Researcher: This site asks for several chemistries at once. Greasy and aromatic side chains sit beside glutamines, arginines and a lysine add positive charge, and an exposed strand offers its backbone for pairing. How does one nanobody satisfy all of that? Let me set out the starting point. The target is a DUF5615 domain-containing protein from Phnomibacter, and both chains are numbered straight through from the first residue shown.
Target sequence: MTNSIAIVTDECVDYAITTTLRNAGFEVYAISEQNPAIKDKDVLAIAFAQQALLITEDKDFGELVIRLQLPNNGILLVKMMEAHSQIKAALVLQILQQYNTTLLKAFSVLDANKFRTRSTT
Starting binder sequence: QVQLQESGGGLVQPGGSLRLSCAASGDYFSIMDFGWYRQAPGHQRELVAVKYSSGSEEYTESVKGRFTISRDNARKMVYLQMNSLKPEDTAVYYCNAVLRYRNGDWDEFYFYWGQGTQVTVSS

Computed backbone of the complex, before any changes:
């Protein structure tokens, strides 16, 4: 397994995801720690500049990368608002361990029992 | 629709061996990716090994050279051969399957989990 993919977590992302990924050896830049209260377009710009996958729980990023075609290196939308934090974190970790290259330059959606991905272009 | 059932767990001495089995029901076995995960009390579930439908394999570093994942498409079985077992390998081991297919503009991945089998390595 390789943990080489760079990751940015959006401010509204359950912090358990950030801590779980760091404990597994991923390099994670957390917006909540470094740049609180910035706009979605600025979050996306930070992730792009770092050549990083953006993890978010905010569906509005889909519009930014699919419809508006803003520069990105991939988006993972976690759609499990009601799920326990540890369950979310475990599923995100699984996807990154097994399918990290699939996530690059793609818009992907993870819910409790399904993961979907499509090209941003 | 896919159901997974693990077996083969048990108590074994350090240095011993066990072979875990995962029986899969349902269609699509040959195109699925299979994995083994383990979880010790108080720890997060961790990936142990993956056998992709392509035939590629991946292992977590702590088990490389000791564990081997394999699959038998005809019998719809997935195996984890565990050799040179250590107390640190004590955990519940879970079989995982991922079914992938294209649905319109989306590639979809469905996850299935077994109920787990206990492996205990103790003198």
């Amino acid at each position: 397994m390789t943990n080489s993919i760079a990751i940015v977590t959006d401010e509204c992302v359950d912090y358990a995801i950030t801590t779980t990924l760091r404990n597994a050896g991923f390099e994670v830049y957390a917006i909540s720690e470094q740049n609180p209260a910035i706009k979605d377009k600025d979050v996306l710009a930070i992730a792009f500049a770092q050549q990083a996958l953006l993890i978010t729980e905010d569906k509005d990023f889909g519009e930014l990368v699919i419809r508006l075609q803003l520069p990105n290196n991939g988006i993972l939308l976690v759609k499990m608002m009601e799920a326990h934090s540890q369950i979310k974190a475990a599923l995100v970790l699984q996807i990154l361990q097994q399918y990290n290259t699939t996530l690059l330059k793609a818009f992907s959606v993870l819910d409790a029992n399904k993961f979907r991905t499509r090209s941003t272009t | 629709q896919v159901q997974l059932q693990e077996s083969g767990g048990g108590l074994v001495q350090p240095g011993g061996s066990l072979r875990l089995s995962c029986a899969a029901s349902g269609d699509y076995f040959s195109i699925m990716d299979f994995g083994w995960y383990r979880q010790a009390p108080g720890h997060q579930r961790e990936l142990v090994a993956v056998k992709y439908s392509s035939g590629s394999e991946e292992y977590t570093e702590s088990v490389k050279g000791r564990f081997t994942i394999s699959r038998d498409n005809a019998r719809k079985m997935v195996y984890l051969q565990m050799n040179s077992l250590k107390p640190e390998d004590t955990a519940v081991y879970y079989c995982n399957a991922v079914l992938r297919y294209r649905n319109g503009d989306w590639d979809e991945f469905y996850f299935y989990w077994g109920q787990g089998t206990q492996v205990t390595v103790s003198s």

Modeller: One caution covers everything I say: the structures and the binding outcomes are all computed, and none has been measured. At the start, the binder's CDR3 does much of the work. Its W106 lies across the target's F107, V109, R116, T117 and R118, while its F109 and F111 reach the target's Y99, I95 and F115. Binder D105 forms a salt bridge with target R118.

Researcher: Before I put W106H on the order sheet, tell me: does it hurt binding to the target?

Modeller: No, W106H is predicted to be essentially neutral, so the running best stays as it is. W106 touches five target residues, and H106 keeps only R116 and R118. Binder F109 gains a contact with target T102, which may offset part of that loss.

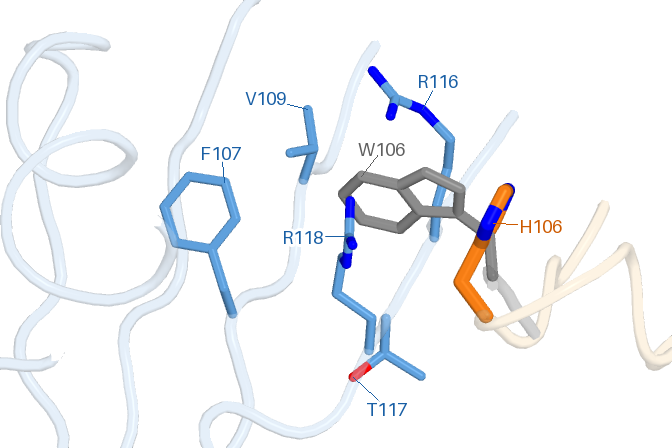
W106H, with the old side chain in gray, the new one in orange, and the target's F107, V109, R116, T117 and R118 in blue. These views use one predicted model apiece and draw its polar contacts as dashes; the text follows the consensus of the predictions, so the two can differ.

Researcher: Suppose the designers choose Y59S in CDR2 with F109G and F111Y in CDR3. Does the binder hold the target more firmly?

Modeller: No, far less firmly, by prediction, and this variant is dropped. Y59 has only a marginal contact with target M1. F109 lies against target Y99 and F115 and pairs with F115 through its backbone, and F111 covers target I95 and F115. The model can't place any of the three new residues with confidence. Glycine has no side chain to fill F109's space, which probably contributes, but the swaps can't be separated.

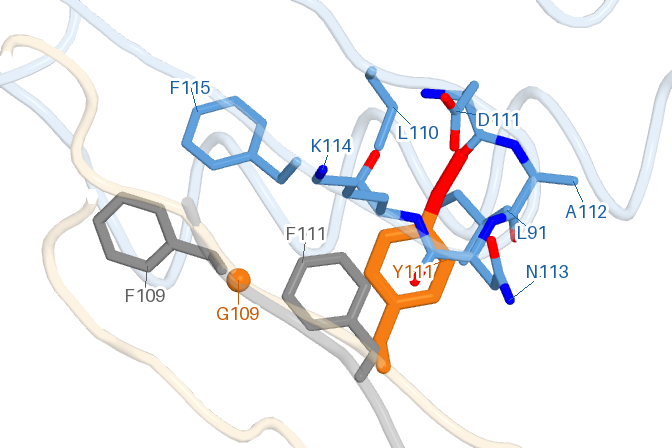
F109G and F111Y, near the target's L91, L110, D111, A112, N113, K114 and F115.

Researcher: I'm worried R100Y, also in CDR3, might wreck binding. Should I be?

Modeller: No, R100Y is predicted to leave binding about where it was, and the running best is unchanged. Neither R100 nor Y100 has a steady contact with the target. Contacts do move elsewhere: binder F111 picks up target N113 and K114, while binder D33 loses its hydrogen bond to target Y99. The net effect is flat, plausibly because position 100 itself isn't part of the interface.

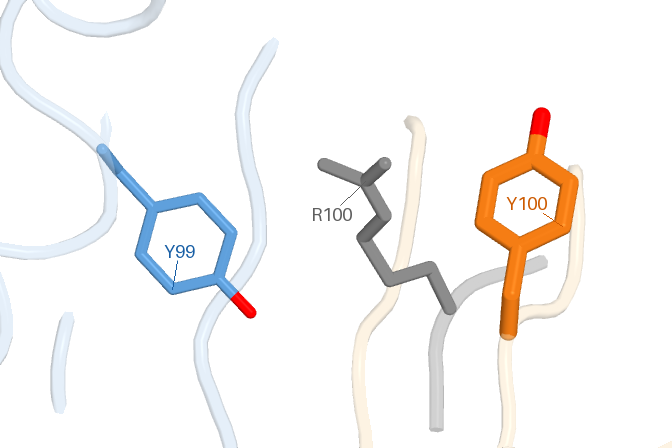
R100Y, with the target's Y99 drawn.

Researcher: Next is a CDR3 triple, V98M, D105E and F109I. Does it hurt binding if I order it?

Modeller: Yes, binding is predicted to suffer, so none of the three is kept. V98 rests on target Y99, but M98 has only a slight contact with target Q98. E105 keeps the salt bridge to target R118, and I109 keeps F109's contacts with target Y99 and F115. I109 does lose the aromatic ring, which may matter beside those two aromatics. Binder D33 also loses its hydrogen bond to Y99, and no single swap can be blamed.

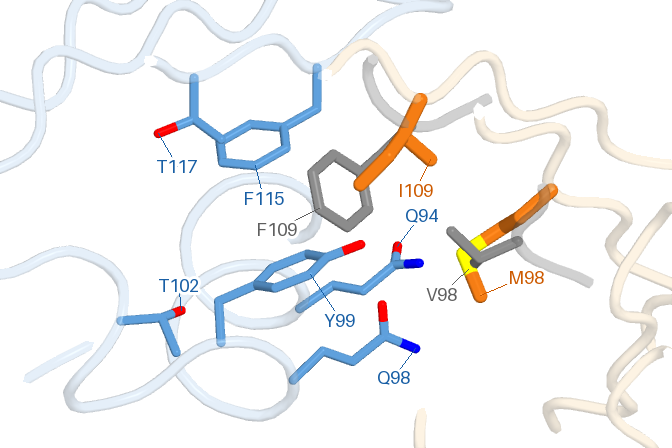
V98M and F109I, near the target's Q94, Q98, Y99, T102, F115 and T117.

Researcher: And if the designers take N103R, D107Y and F109Y together, is the grip firmer?

Modeller: Yes, the model expects a firmer grip, and all three swaps carry forward into a new running best. Position 103 has no steady target contact before or after. Position 107 keeps its backbone pairing with target T117. Y109 keeps F109's contacts with target Y99 and F115, and adds T117. Tyrosine preserves the aromatic ring while adding a polar group, which may suit this mixed surface, though the gain belongs to the trio.

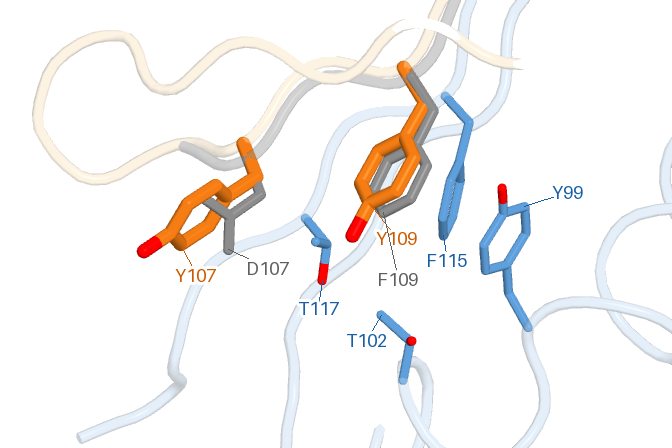
D107Y and F109Y, near the target's Y99, T102, F115 and T117.

Researcher: E58K reverses a charge in CDR2. Should I worry that it wrecks binding?

Modeller: No, E58K is predicted to improve binding, and it joins the running best. E58 has no steady target contact, whereas K58 hydrogen-bonds to the backbone of target Q97. Binder L47 gives up a contact with target Q98. This swap is made alone, so the gain is its own, and the new hydrogen bond is the likely reason.

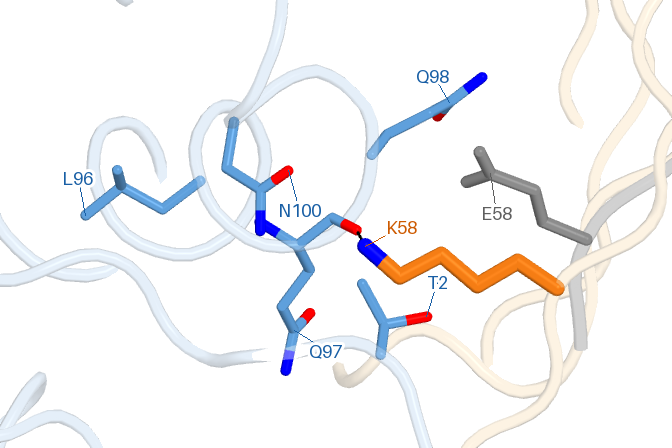
E58K, near the target's T2, L96, Q97, Q98 and N100.

Researcher: Before V98T goes on the order sheet: does it cost us any binding?

Modeller: No, V98T is predicted to help, and it too is carried forward. V98 and T98 both rest on target Y99, so the local contact survives. Binder F111 gains target F115 and loses Q94. Threonine is close to valine in size but more polar, yet the contacts don't really show why it does better.

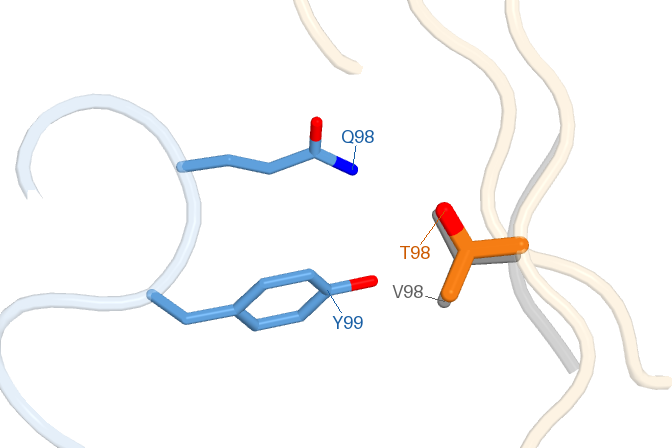
V98T, near the target's Q98 and Y99.

Researcher: Would the binder hold on better with D33Y in CDR1, V50P in CDR2 and F111Q in CDR3?

Modeller: No, it's predicted to hold far less firmly, and the running best stands. D33 hydrogen-bonds to target Y99 and V50 rests on target Q98, but Y33 and P50 have no steady contacts. F111 covers target I95, Y99 and F115, while Q111 swaps that for hydrogen bonds to Q94 and Q98. Losing an aromatic over a greasy patch is a likely part of the damage. The contacts alone can't divide the blame further.

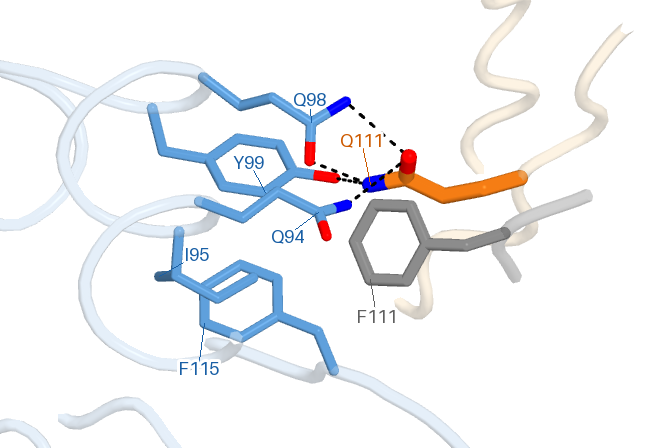
F111Q, near the target's Q94, I95, Q98, Y99 and F115.

Researcher: T98V and Y107D both restore starting residues. Is that pair a danger to binding?

Modeller: Yes, binding is predicted to worsen, so T98 and Y107 stay. V98 still touches target Y99, and D107 still pairs through its backbone with target T117. The contacts therefore don't explain the drop. The earlier V98T result suggests that losing T98 accounts for some of it, but Y107D's share is unknown.

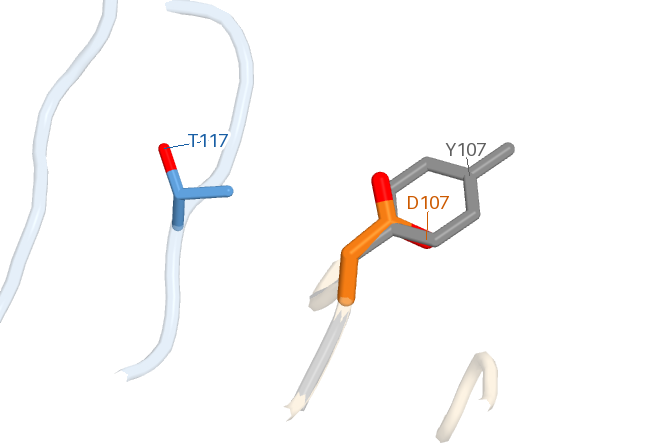
Y107D, near the target's T117.

Researcher: Let me ask about W106H again, now on the improved background. Does it hurt binding here?

Modeller: Yes, this time W106H is predicted to hurt badly, and W106 stays. The local change is the same as before: W106 spans target F107, V109, R116, T117 and R118, and H106 keeps only R116 and R118. Here binder F111 also loses target Y99, though it gains K114. Histidine is smaller and covers less surface, which fits the loss of contacts. Why the penalty appears only on this background isn't clear from them.

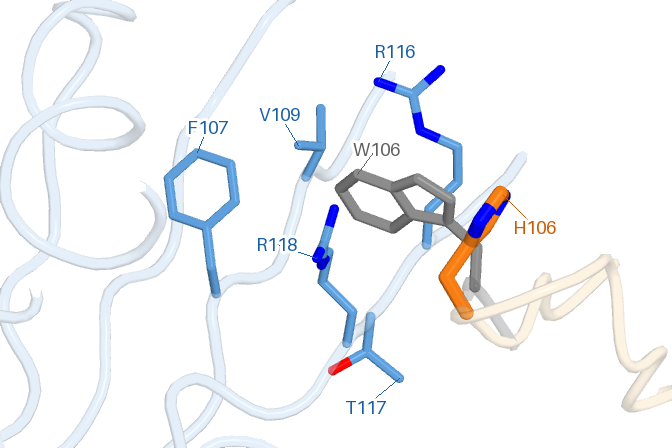
W106H on the improved background, near the target's F107, V109, R116, T117 and R118.

Researcher: If the designers pick N96R in CDR3, is the target held more firmly?

Modeller: No, about as firmly as before, according to the prediction, so N96 remains. N96 makes only slight contact with target Q94 and Q98. R96 forms a hydrogen bond to Q98, but that visible gain brings no predicted benefit.

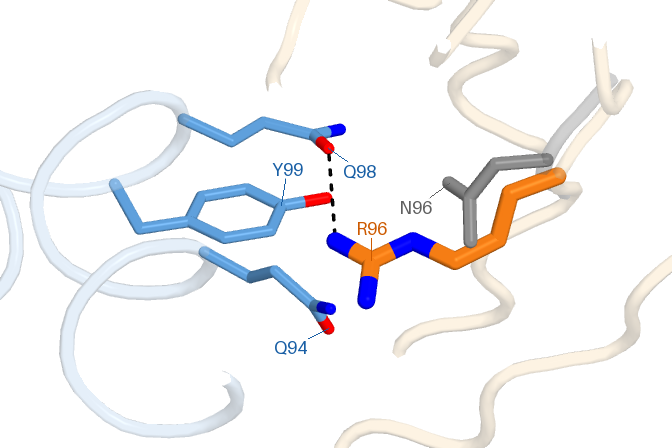
N96R, near the target's Q94, Q98 and Y99.

Researcher: I'm uneasy about E57T, next door to K58. Does it spoil binding?

Modeller: No, E57T is predicted to leave binding alone, and the running best keeps E57. Neither side chain has a steady target contact, which probably explains the flat result. Elsewhere, binder E108 comes to rest against target R116.

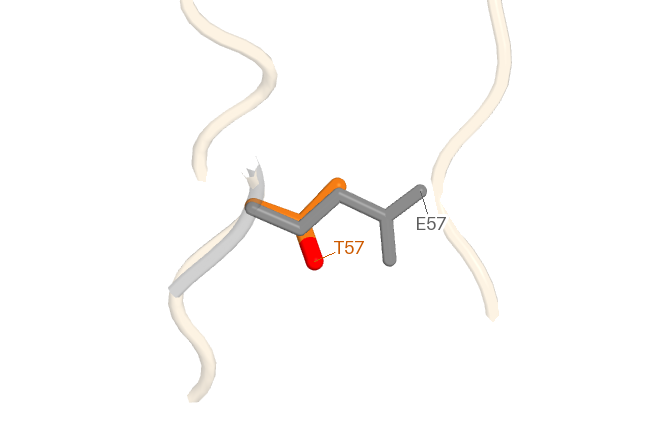
E57T, with no target residue close enough to be drawn.

Researcher: Before I order Y107W, Y109F and F111L as one variant, does it harm binding?

Modeller: Yes, the prediction is weaker binding, and all three are left out. W107 keeps the backbone pairing with target T117, and F109 keeps every contact Y109 makes with target Y99, F115 and T117. The clearest change is at 111: F111 covers target I95, Y99 and F115, while L111 moves to N113 and pairs with its backbone. Losing that aromatic cover may be part of the cost, but the three swaps come together.

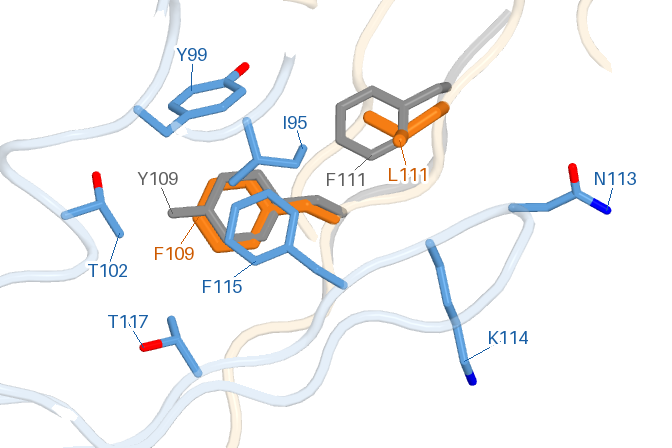
Y109F and F111L, near the target's I95, Y99, T102, N113, K114, F115 and T117.

Researcher: Say the designers choose F34V in CDR1 with F111W in CDR3. Is the hold any firmer?

Modeller: Yes, firmer by prediction, and both swaps enter the running best. Position 34 has no steady target contact before or after. F111 touches target I95, Y99 and F115, while W111 lies against L91, I95, N113 and K114. Binder D33 also settles against Y99, and binder Y59 gains backbone pairing with target M1. Tryptophan's larger aromatic surface is a plausible reason, though F34V isn't tested apart from it.

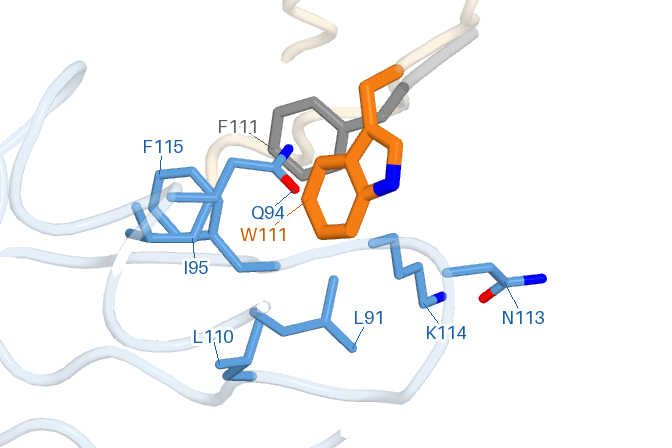
F111W, near the target's L91, Q94, I95, L110, N113, K114 and F115.

Researcher: Does Y52L in CDR2 put binding at risk?

Modeller: Yes, a large loss is predicted, and Y52 stays. Y52 hydrogen-bonds to the backbone of target Q98 and rests on target Y99, but L52 has no steady contact. Binder K58 also loses its contact with target M1. Leucine's side chain can't hydrogen-bond, which likely explains much of the loss, and here the swap stands alone.

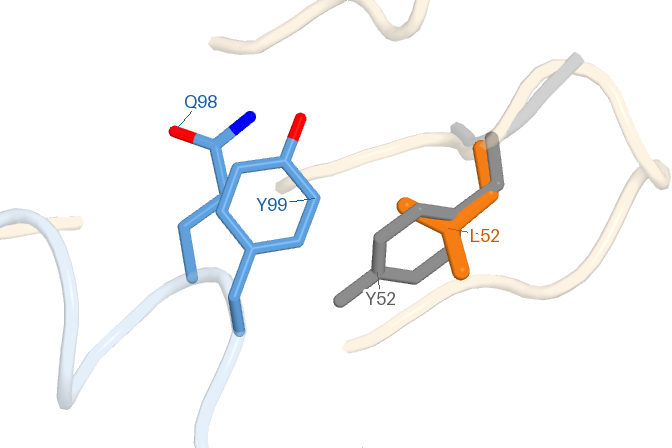
Y52L, near the target's Q98 and Y99.

Researcher: Does the CDR3 set N96Y, Y107E and Y109V hurt binding if it goes on the order sheet?

Modeller: Yes, severely, by prediction, so the running best is untouched. Y96 loses N96's slight contacts with target Q94 and Q98. E107 keeps the backbone pairing with target T117. V109 keeps its pairing with F115, but loses the side-chain contacts Y109 makes with Y99 and F115. The whole pose shifts, and binder D33 loses target Y99. Valine's small, non-aromatic side chain may contribute, but the shift makes any single cause uncertain.

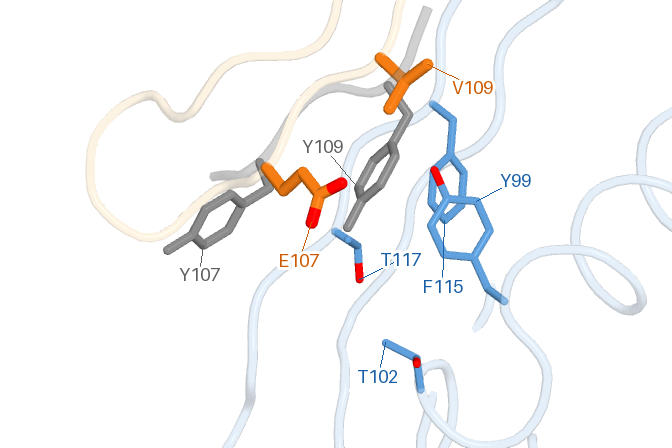
Y107E and Y109V, near the target's Y99, T102, F115 and T117.

Researcher: And N96K on its own: would the binder grip more tightly?

Modeller: No, far less tightly, the model predicts, and N96 is retained. K96 gains a hydrogen bond to target Q98, as R96 does. At the same time, binder L47, K58 and Y59 all lose their contacts with target M1. Those losses may matter, but they don't show why lysine fares so much worse than arginine, which is tried on an earlier background.

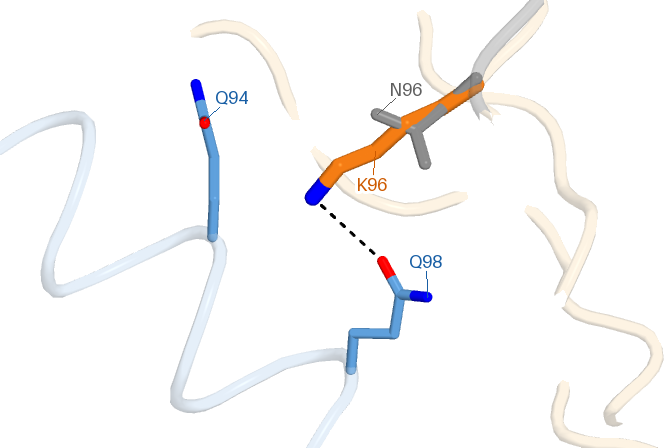
N96K, near the target's Q94 and Q98.

Researcher: D33F, Y59Q and D105E touch all three CDRs. Should I fear for binding?

Modeller: Yes, a large drop is predicted, and none of them is adopted. D33 both hydrogen-bonds to target Y99 and rests against it, while F33 only rests against it. Q59 loses Y59's backbone pairing with target M1. E105 still touches target R118, but without D105's salt bridge. Phenylalanine's side chain can't replace the lost hydrogen bond, a likely contributor among several.

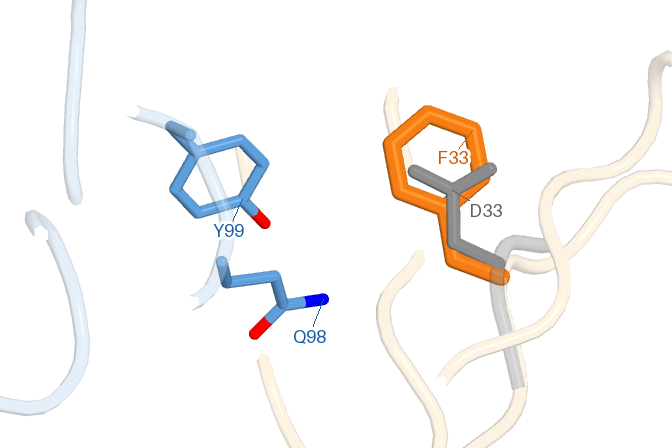
D33F, near the target's Q98 and Y99.

Researcher: So which design stands at the end?

Modeller: The one carrying F34V, E58K, V98T, N103R, D107Y, F109Y and F111W. It is predicted to bind far better than the start, and its modelled interface is confident.
Final binder sequence: QVQLQESGGGLVQPGGSLRLSCAASGDYFSIMDVGWYRQAPGHQRELVAVKYSSGSEKYTESVKGRFTISRDNARKMVYLQMNSLKPEDTAVYYCNATLRYRRGDWYEYYWYWGQGTQVTVSS

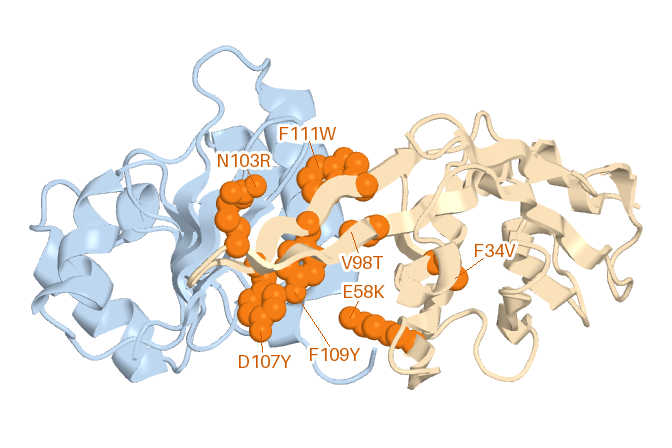
The whole final complex, with the target in pale blue, the binder in pale orange, and the side chains that differ from the start as orange spheres.

Researcher: What does this target want from a binder, then?

Modeller: The predictions favor broad aromatic cover from CDR3. At 111, tryptophan looks best, while tyrosine, glutamine and leucine all appear in losing sets. At 109, tyrosine is favored over phenylalanine, and glycine, isoleucine and valine also sit in weaker variants, though 109 is never tested alone. W106 is worth keeping: histidine is neutral at first but very costly on the improved background.

Researcher: And the polar positions?

Modeller: Y52 and K58 have the clearest support, since each is tested alone and each reaches target backbone. The predictions also favor a small threonine at 98, against target Y99. They favor keeping D33 for Y99 and D105 for R118, since every set that replaces either one does worse, but those sets mix several swaps. Y107 is favored too, again only from combined swaps, and its backbone pairing survives every change, so contacts don't explain the preference.

Researcher: What should I avoid?

Modeller: The predictions advise against shrinking the aromatic cover, and against trading Y52 for a greasy side chain. Be wary of lysine at 96, where an added hydrogen bond comes with a large predicted loss; arginine there is merely neutral. Positions 57 and 100 look tolerant in the one swap tried at each, so they offer little leverage. A new contact is a clue, and the predictions don't always reward it.